Side-chain swaps in a nanobody against a methyltransferase PUA-like domain

The target was a ribosomal RNA small subunit methyltransferase E PUA-like domain-containing protein from Flavobacteriaceae: MQLFHNPNISNKTKLFSFSKEESRHIVKVLRKKIGDKLDITNGMGWLFTSKIISADIKKCVVSIETKTLQPKKNQLLLLL

The starting nanobody was: EVQLVESGGGLVQAGGSLRLSCVASGITIIHDVLAWYRQPPGNERDWVATILDDSTIYADSVKGRFTVSRDNAKNTLYLQMNSLEPEDTATYYCWDDKYNIWGQGTLVTVSS

Co-folded model of the target and the binder:
Amino acid sequence: MQLFHNPNISNKTKLFSFSKEESRHIVKVLRKKIGDKLDITNGMGWLFTSKIISADIKKCVVSIETKTLQPKKNQLLLLL
Amino acid sequence: EVQLVESGGGLVQAGGSLRLSCVASGITIIHDVLAWYRQPPGNERDWVATILDDSTIYADSVKGRFTVSRDNAKNTLYLQMNSLEPEDTATYYCWDDKYNIWGQGTLVTVSS
Repeated sequence: MQLFHNPNISNKTKLFSFSKEESRHIVKVLRKKIGDKLDITNGMGWLFTSKIISADIKKCVVSIETKTLQPKKNQLLLLL
Repeated sequence: EVQLVESGGGLVQAGGSLRLSCVASGITIIHDVLAWYRQPPGNERDWVATILDDSTIYADSVKGRFTVSRDNAKNTLYLQMNSLEPEDTATYYCWDDKYNIWGQGTLVTVSS
């Protein structure tokens, strides 16, 4: 499960798109496809699990499946 | 038994508008991730827009011109296409993520 950091994702986010640079990395370098899973942290203790719904090299789009506030000890690790 | 059917395609002049519909049968789509894709003649299928509940994301090439919406009572997904350009010429497909199903497509031709 790949972990990505993005401060702009919140607990209200349902659909999320990556930057052009991250999208190129996900699609071209990591060769991810529709249906593949990604984890995202916002740097504020939240872990978001997601599923790729568009593997567009310029704008990779995911749907957020779960949103979990991590325990305090794990929150410090996610911030580092 | 599970089916998506697109309609509303046709020939339109550049600058015109069309509204596409995608009617689902055999499933209820109101909580699903739904998307529109298009396939220009001789090219690969391209992503256009995605909707989940009241969240939407658009490809940069259509943002500001296209609006995706749905009518939960009619189990129907819509694509409102405004300010159409010849580059929008394609067969348009709707897609449901949960069931990984596609419609048969509806052809949109934009003439200059």

The site lay on target strands bearing L15, I53 and V61, with the lysines K14, K51 and K59 nearby. The nanobody met it with all three CDRs and some framework residues. Every structure and binding effect here was computed by a model, and none was measured. Numbering runs sequentially along each chain, without an antibody scheme. Each swap was made in the nanobody, and each mutant was compared with the template, the best design up to that point.

1. We begin in CDR2 with S55→Q, where the serine rested against target L15. Predicted binding was stronger, and this mutant became the template. The glutamine lay along target K14 and hydrogen-bonded to the backbone of K12, K14 and L15. Its greater length probably brought a polar group to main-chain atoms that serine could not reach.

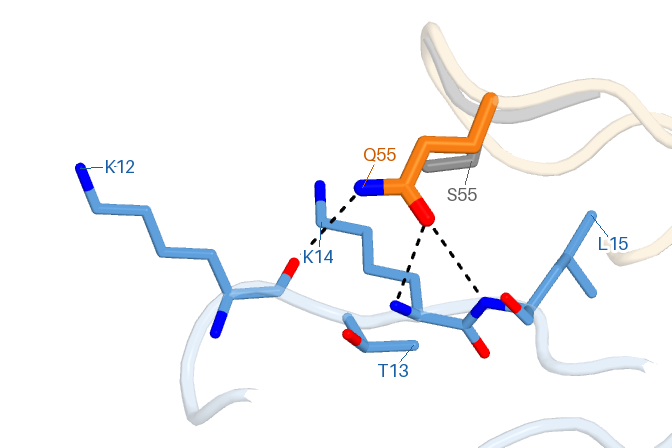
S55→Q beside target K12, T13, K14 and L15, with the old side chain gray, the new one orange and target residues blue. These views use one predicted model apiece and draw its polar contacts as dashes; some don't hold up in repeat predictions, and the text doesn't count them.

2. Next came V33→T + I57→W. The CDR1 valine touched target I53, while the CDR2 isoleucine nestled against target L15, F16, S17 and V61. Predicted affinity was far lower, and the model could not place the nanobody with confidence. Tryptophan may have been too bulky, or threonine too polar, but the pair did not separate these effects.

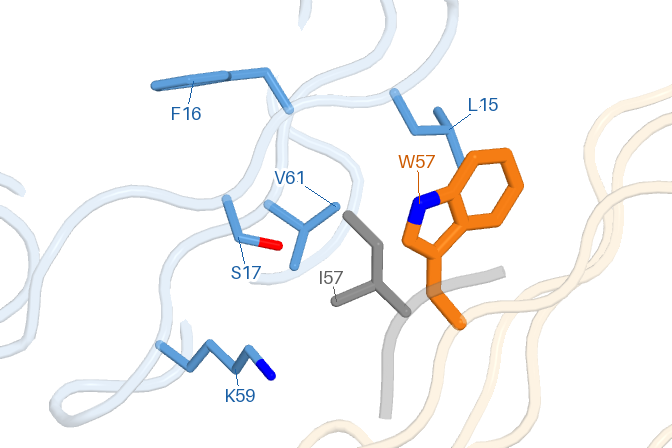
I57→W with target L15, F16, S17, K59 and V61.

3. I57→L + D97→N altered that same isoleucine and a CDR3 aspartate that formed a salt bridge with target K51. By the model, this mutant was much less likely to bind, and no reliable complex emerged. Leucine branches differently from isoleucine and asparagine lacks the charge, so either could have been responsible.

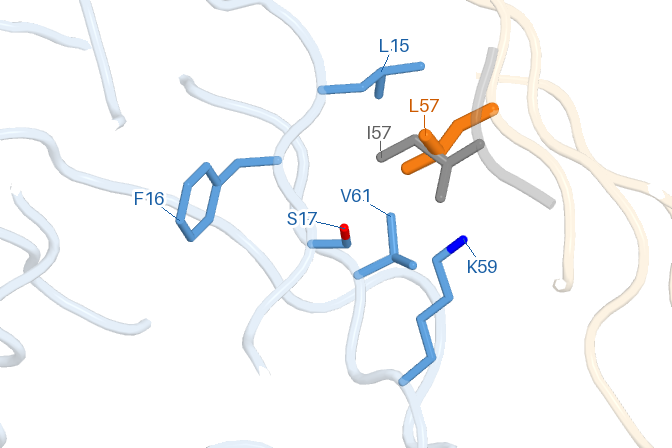
I57→L with target L15, F16, S17, K59 and V61.

4. I57→F + W95→F paired the isoleucine with a CDR3 tryptophan that leaned on target I34 and I53. The combination was predicted to be deleterious. The nanobody sat differently, with F57 now against target I53 and S63, and F95 making no lasting contact. The ring at 57 may not have fitted the original niche, though the smaller ring at 95 could also have prompted the shift.

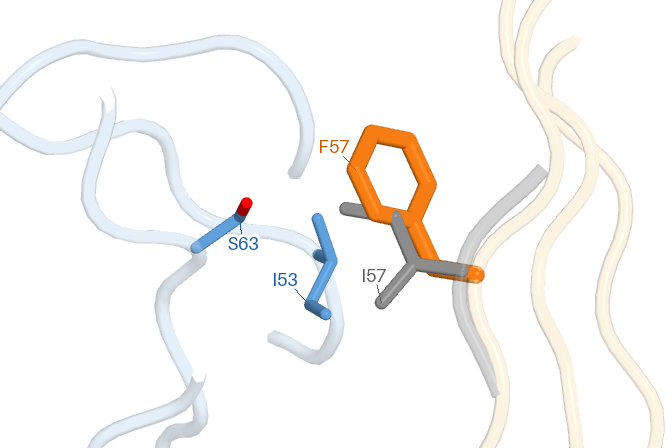
I57→F with target I53 and S63, the old binder superimposed on the new pose.

5. V33→I enlarged the valine next to target I53. Predicted binding was essentially unchanged, and the template stayed. The isoleucine still touched I53, but nanobody Y37 lost its hydrogen bond to that residue's backbone and nanobody T50 lost its contact with it. Any benefit from the extra carbon may have been offset by those losses.

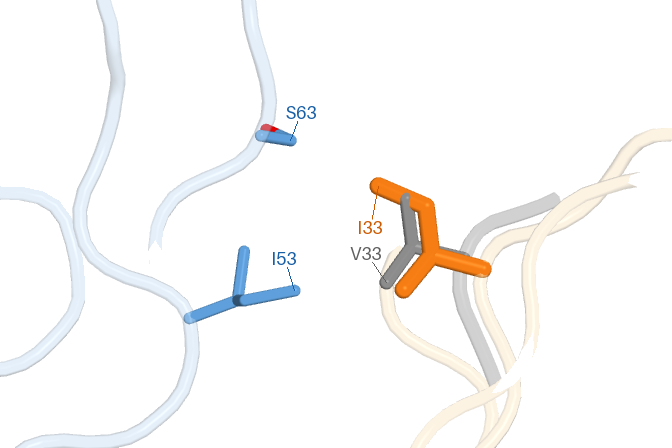
V33→I with target I53 and S63.

6. D54→Y + Y58→R changed two CDR2 residues. The aspartate only grazed target K14, and the tyrosine hydrogen-bonded through its backbone to target K59. Predicted affinity was lower. R58 kept the backbone bond, and Y54 found no steady partner. Removing a negative charge and adding a positive one plausibly suited this lysine-rich surface poorly.

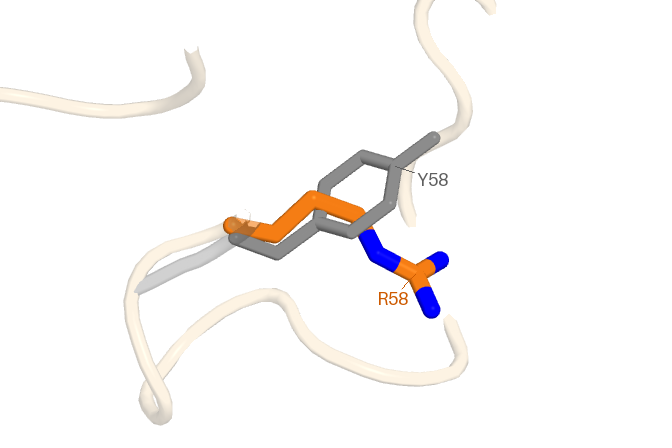
Y58→R, with no target residue near enough to be drawn.

7. In D53→Y + Q55→R, the aspartate had been salt-bridged to target K14, and the glutamine had bonded to the backbone around it. Predicted binding was far weaker, with no dependable pose. The swaps removed the lysine's counter-charge and put a positive group beside it, a likely explanation, although their separate shares were unknown.

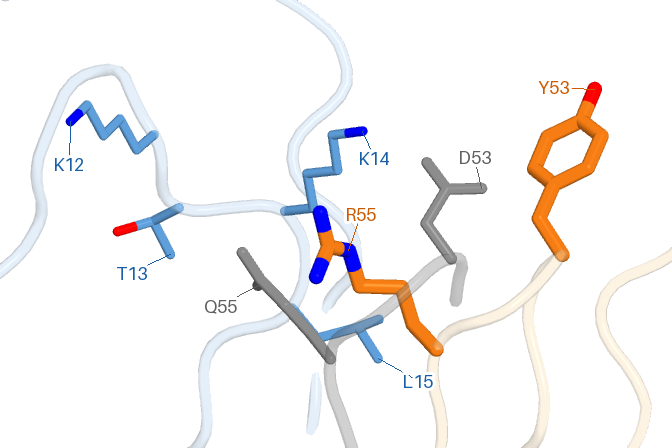
Q55→R and D53→Y with target K12, T13, K14 and L15.

8. Y58→K replaced only the tyrosine whose backbone bonded to target K59. The swap was predicted to be neutral and was not kept. The bond persisted, as expected of one that uses no side-chain atoms. Since a positive charge was tolerated here, D54→Y became the likelier culprit in mutant 6, though arginine and lysine are not identical.

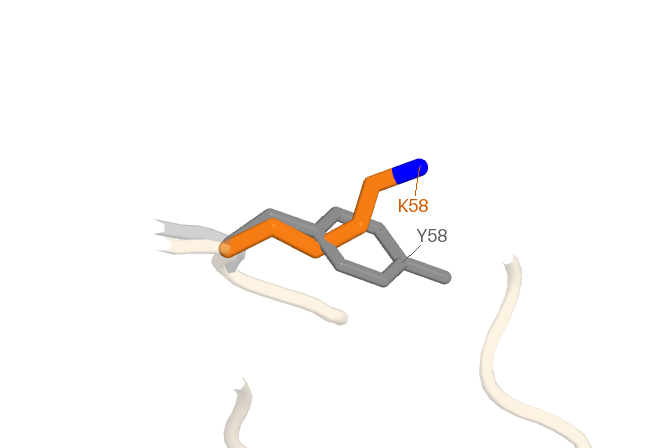
Y58→K, with no target residue within drawing range.

9. Q55→E put an acid in place of the amide that bonded to the backbone of target K12, K14 and L15. Predicted affinity was about the same, so glutamine stayed. The glutamate touched K14 and L15 and bonded to their backbone, but lost K12 and formed no salt bridge. Reach and hydrogen bonding seemed to matter more here than negative charge.

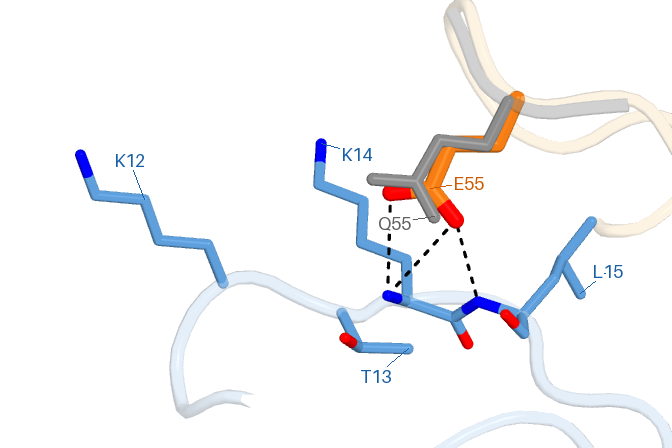
Q55→E with target K12, T13, K14 and L15.

10. I30→S + T50→F combined a CDR1 residue that had no steady target contact with a CDR2 threonine lying on target L15 and I53. The mutant was more likely to bind, by the model, and became the template. S30 remained out of contact, while F50 spread across target I53, S54 and V61. Nanobody W47 gained a hydrogen bond to target D56, and Q55 touched target T13. In exchange, nanobody V33 and Y37 let go of target I53, and nanobody D46 came near the like-charged D56. The ring's broader nonpolar cover was the probable gain, though this pair alone could not establish that.

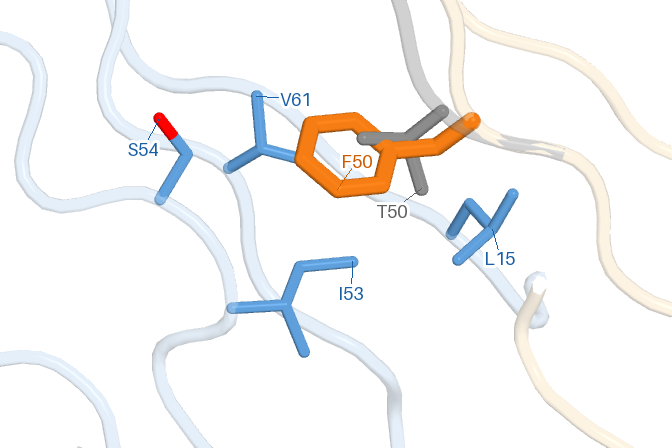
T50→F with target L15, I53, S54 and V61.

11. Y58→W returned to the residue whose backbone held target K59. Predicted binding was stronger, and the tryptophan was carried into the template. The backbone bond remained, no new contact appeared, and nanobody Q55 slipped off target T13. The contacts did not explain the improvement.

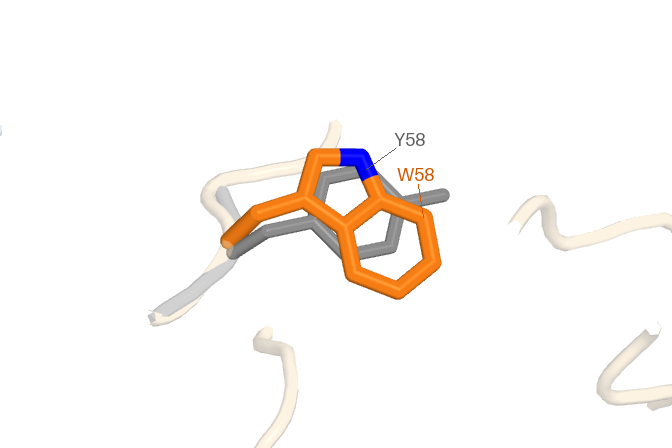
Y58→W, with no target residue close enough to show.

12. D53→N took the charge off the aspartate paired with target K14. This was predicted to be deleterious. The asparagine still lay against the lysine, but the salt bridge was gone. Because the two side chains are nearly the same size, the loss pointed to the charge itself.

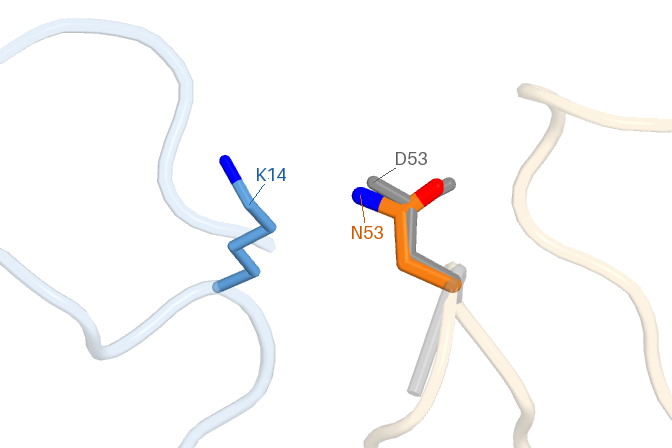
D53→N with target K14.

13. F50→Y added a hydroxyl to the ring covering target I53, S54 and V61. Predicted affinity was lower. The tyrosine covered the same residues, but nanobody W47 lost a hydrogen bond it had been making to target S54. The hydroxyl may have crowded its neighbours or been awkward to bury.

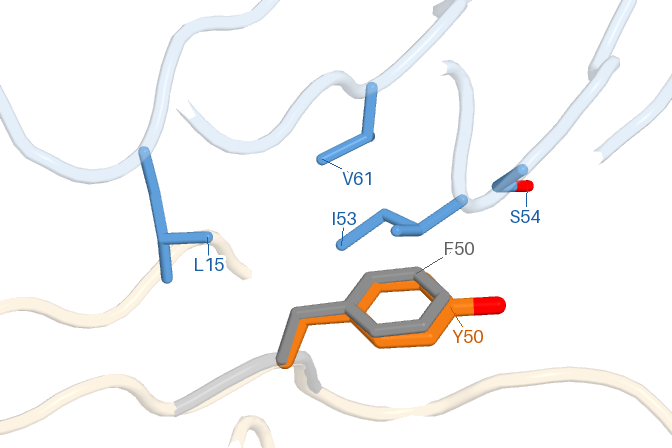
F50→Y with target L15, I53, S54 and V61.

14. Q55→S restored the original serine where glutamine now touched target K14 and bonded to the backbone of K12 and K14. Predicted binding was weaker. The serine fell back onto target L15 without those bonds, mirroring mutant 1 and supporting the need for a longer polar side chain.

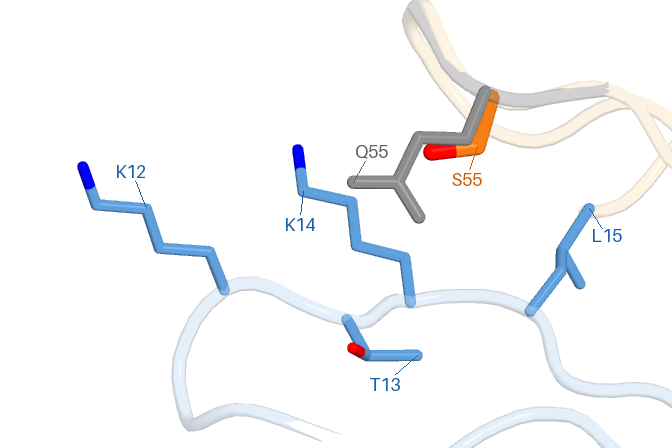
Q55→S with target K12, T13, K14 and L15.

15. D97→T replaced the aspartate bridged to target K51. By the model, the mutant was much less likely to bind. The threonine made no lasting contact, which suggested that this ion pair was an important anchor for CDR3.

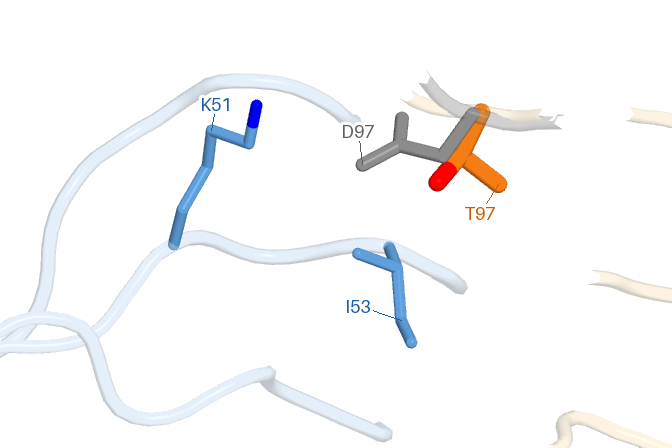
D97→T with target K51 and I53.

16. D97→S put a smaller hydroxyl side chain in place of the same partner of target K51. Predicted affinity was lower, though the drop was milder than with threonine. Serine also failed to engage the target. The missing charge probably accounted for both losses, but the contacts did not show why threonine cost more.

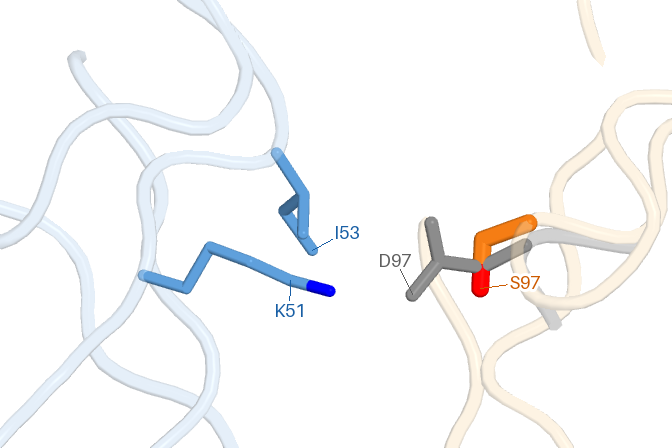
D97→S with target K51 and I53.

17. F50→T put the original threonine back in place of the ring on target I53, S54 and V61. The swap was predicted to be strongly deleterious. T50 returned to target L15 and I53, and nanobody V33 regained I53. Nanobody W47 still touched target S54 and D56 but no longer hydrogen-bonded to them, and even moving nanobody D46 away from D56 did not compensate. Since S30 was still present, this supported phenylalanine as the source of the gain in mutant 10.

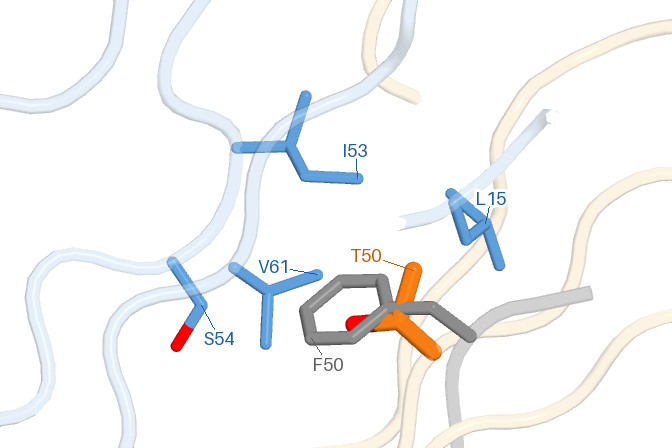
F50→T with target L15, I53, S54 and V61.

18. F50→W set a larger ring system at the position facing target I53, S54 and V61. Predicted binding was far weaker, and the model settled on no trustworthy arrangement. Taken with the tyrosine result, this suggested a space with little room beyond a phenyl ring.

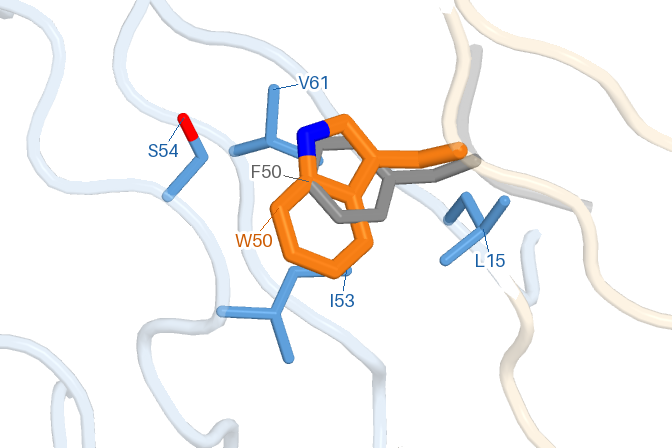
F50→W with target L15, I53, S54 and V61.

19. F50→L + I57→G changed both that ring and the isoleucine against target L15, F16, S17 and V61. Predicted affinity was far lower, and the placement was again uncertain. Both swaps removed nonpolar surface around target V61, and glycine may also have loosened CDR2, so neither could be blamed alone.

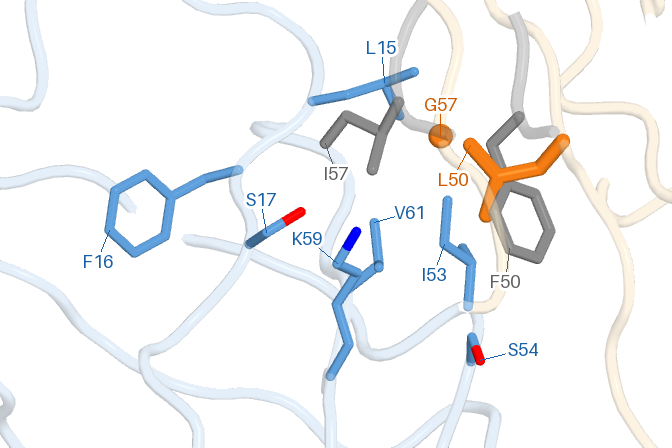
F50→L and I57→G with target L15, F16, S17, I53, S54, K59 and V61.

The best design overall was mutant 11, carrying I30→S + T50→F + S55→Q + Y58→W. Its predicted binding was far stronger than that of the starting nanobody, and its interface was modelled with confidence.

Its sequence was: EVQLVESGGGLVQAGGSLRLSCVASGITISHDVLAWYRQPPGNERDWVAFILDDQTIWADSVKGRFTVSRDNAKNTLYLQMNSLEPEDTATYYCWDDKYNIWGQGTLVTVSS

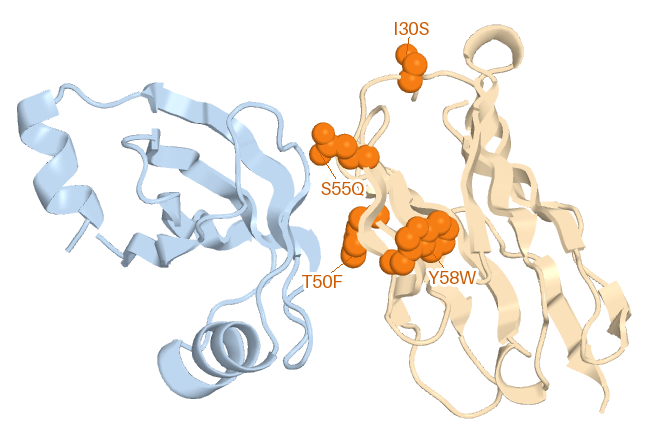
The final complex, with the target pale blue, the nanobody pale orange and side chains that differ from the start as orange spheres.

So what did this target want? The predictions favored a closely fitted nonpolar centre with acidic partners for the surrounding lysines. At nanobody position 50 they favored phenylalanine over target I53, S54 and V61, ahead of threonine, tyrosine or tryptophan. Isoleucine at 57 looked worth keeping, since every mutant that changed it fared worse, although each carried a second swap.

Around that centre, the model favored nanobody D53 for target K14 and D97 for target K51. Position 55 suited a long polar side chain, glutamine or glutamate, that could reach the target backbone. Position 58 bonded through its own backbone and tolerated lysine, though tryptophan did best for reasons that remained unclear. Nanobody W47, L52 and D60, the last salt-bridged to target K59, also held the interface but were never varied. The changes to avoid, by these predictions, were neutralizing D53 or D97, shortening residue 55, and either crowding or hollowing out the nonpolar centre.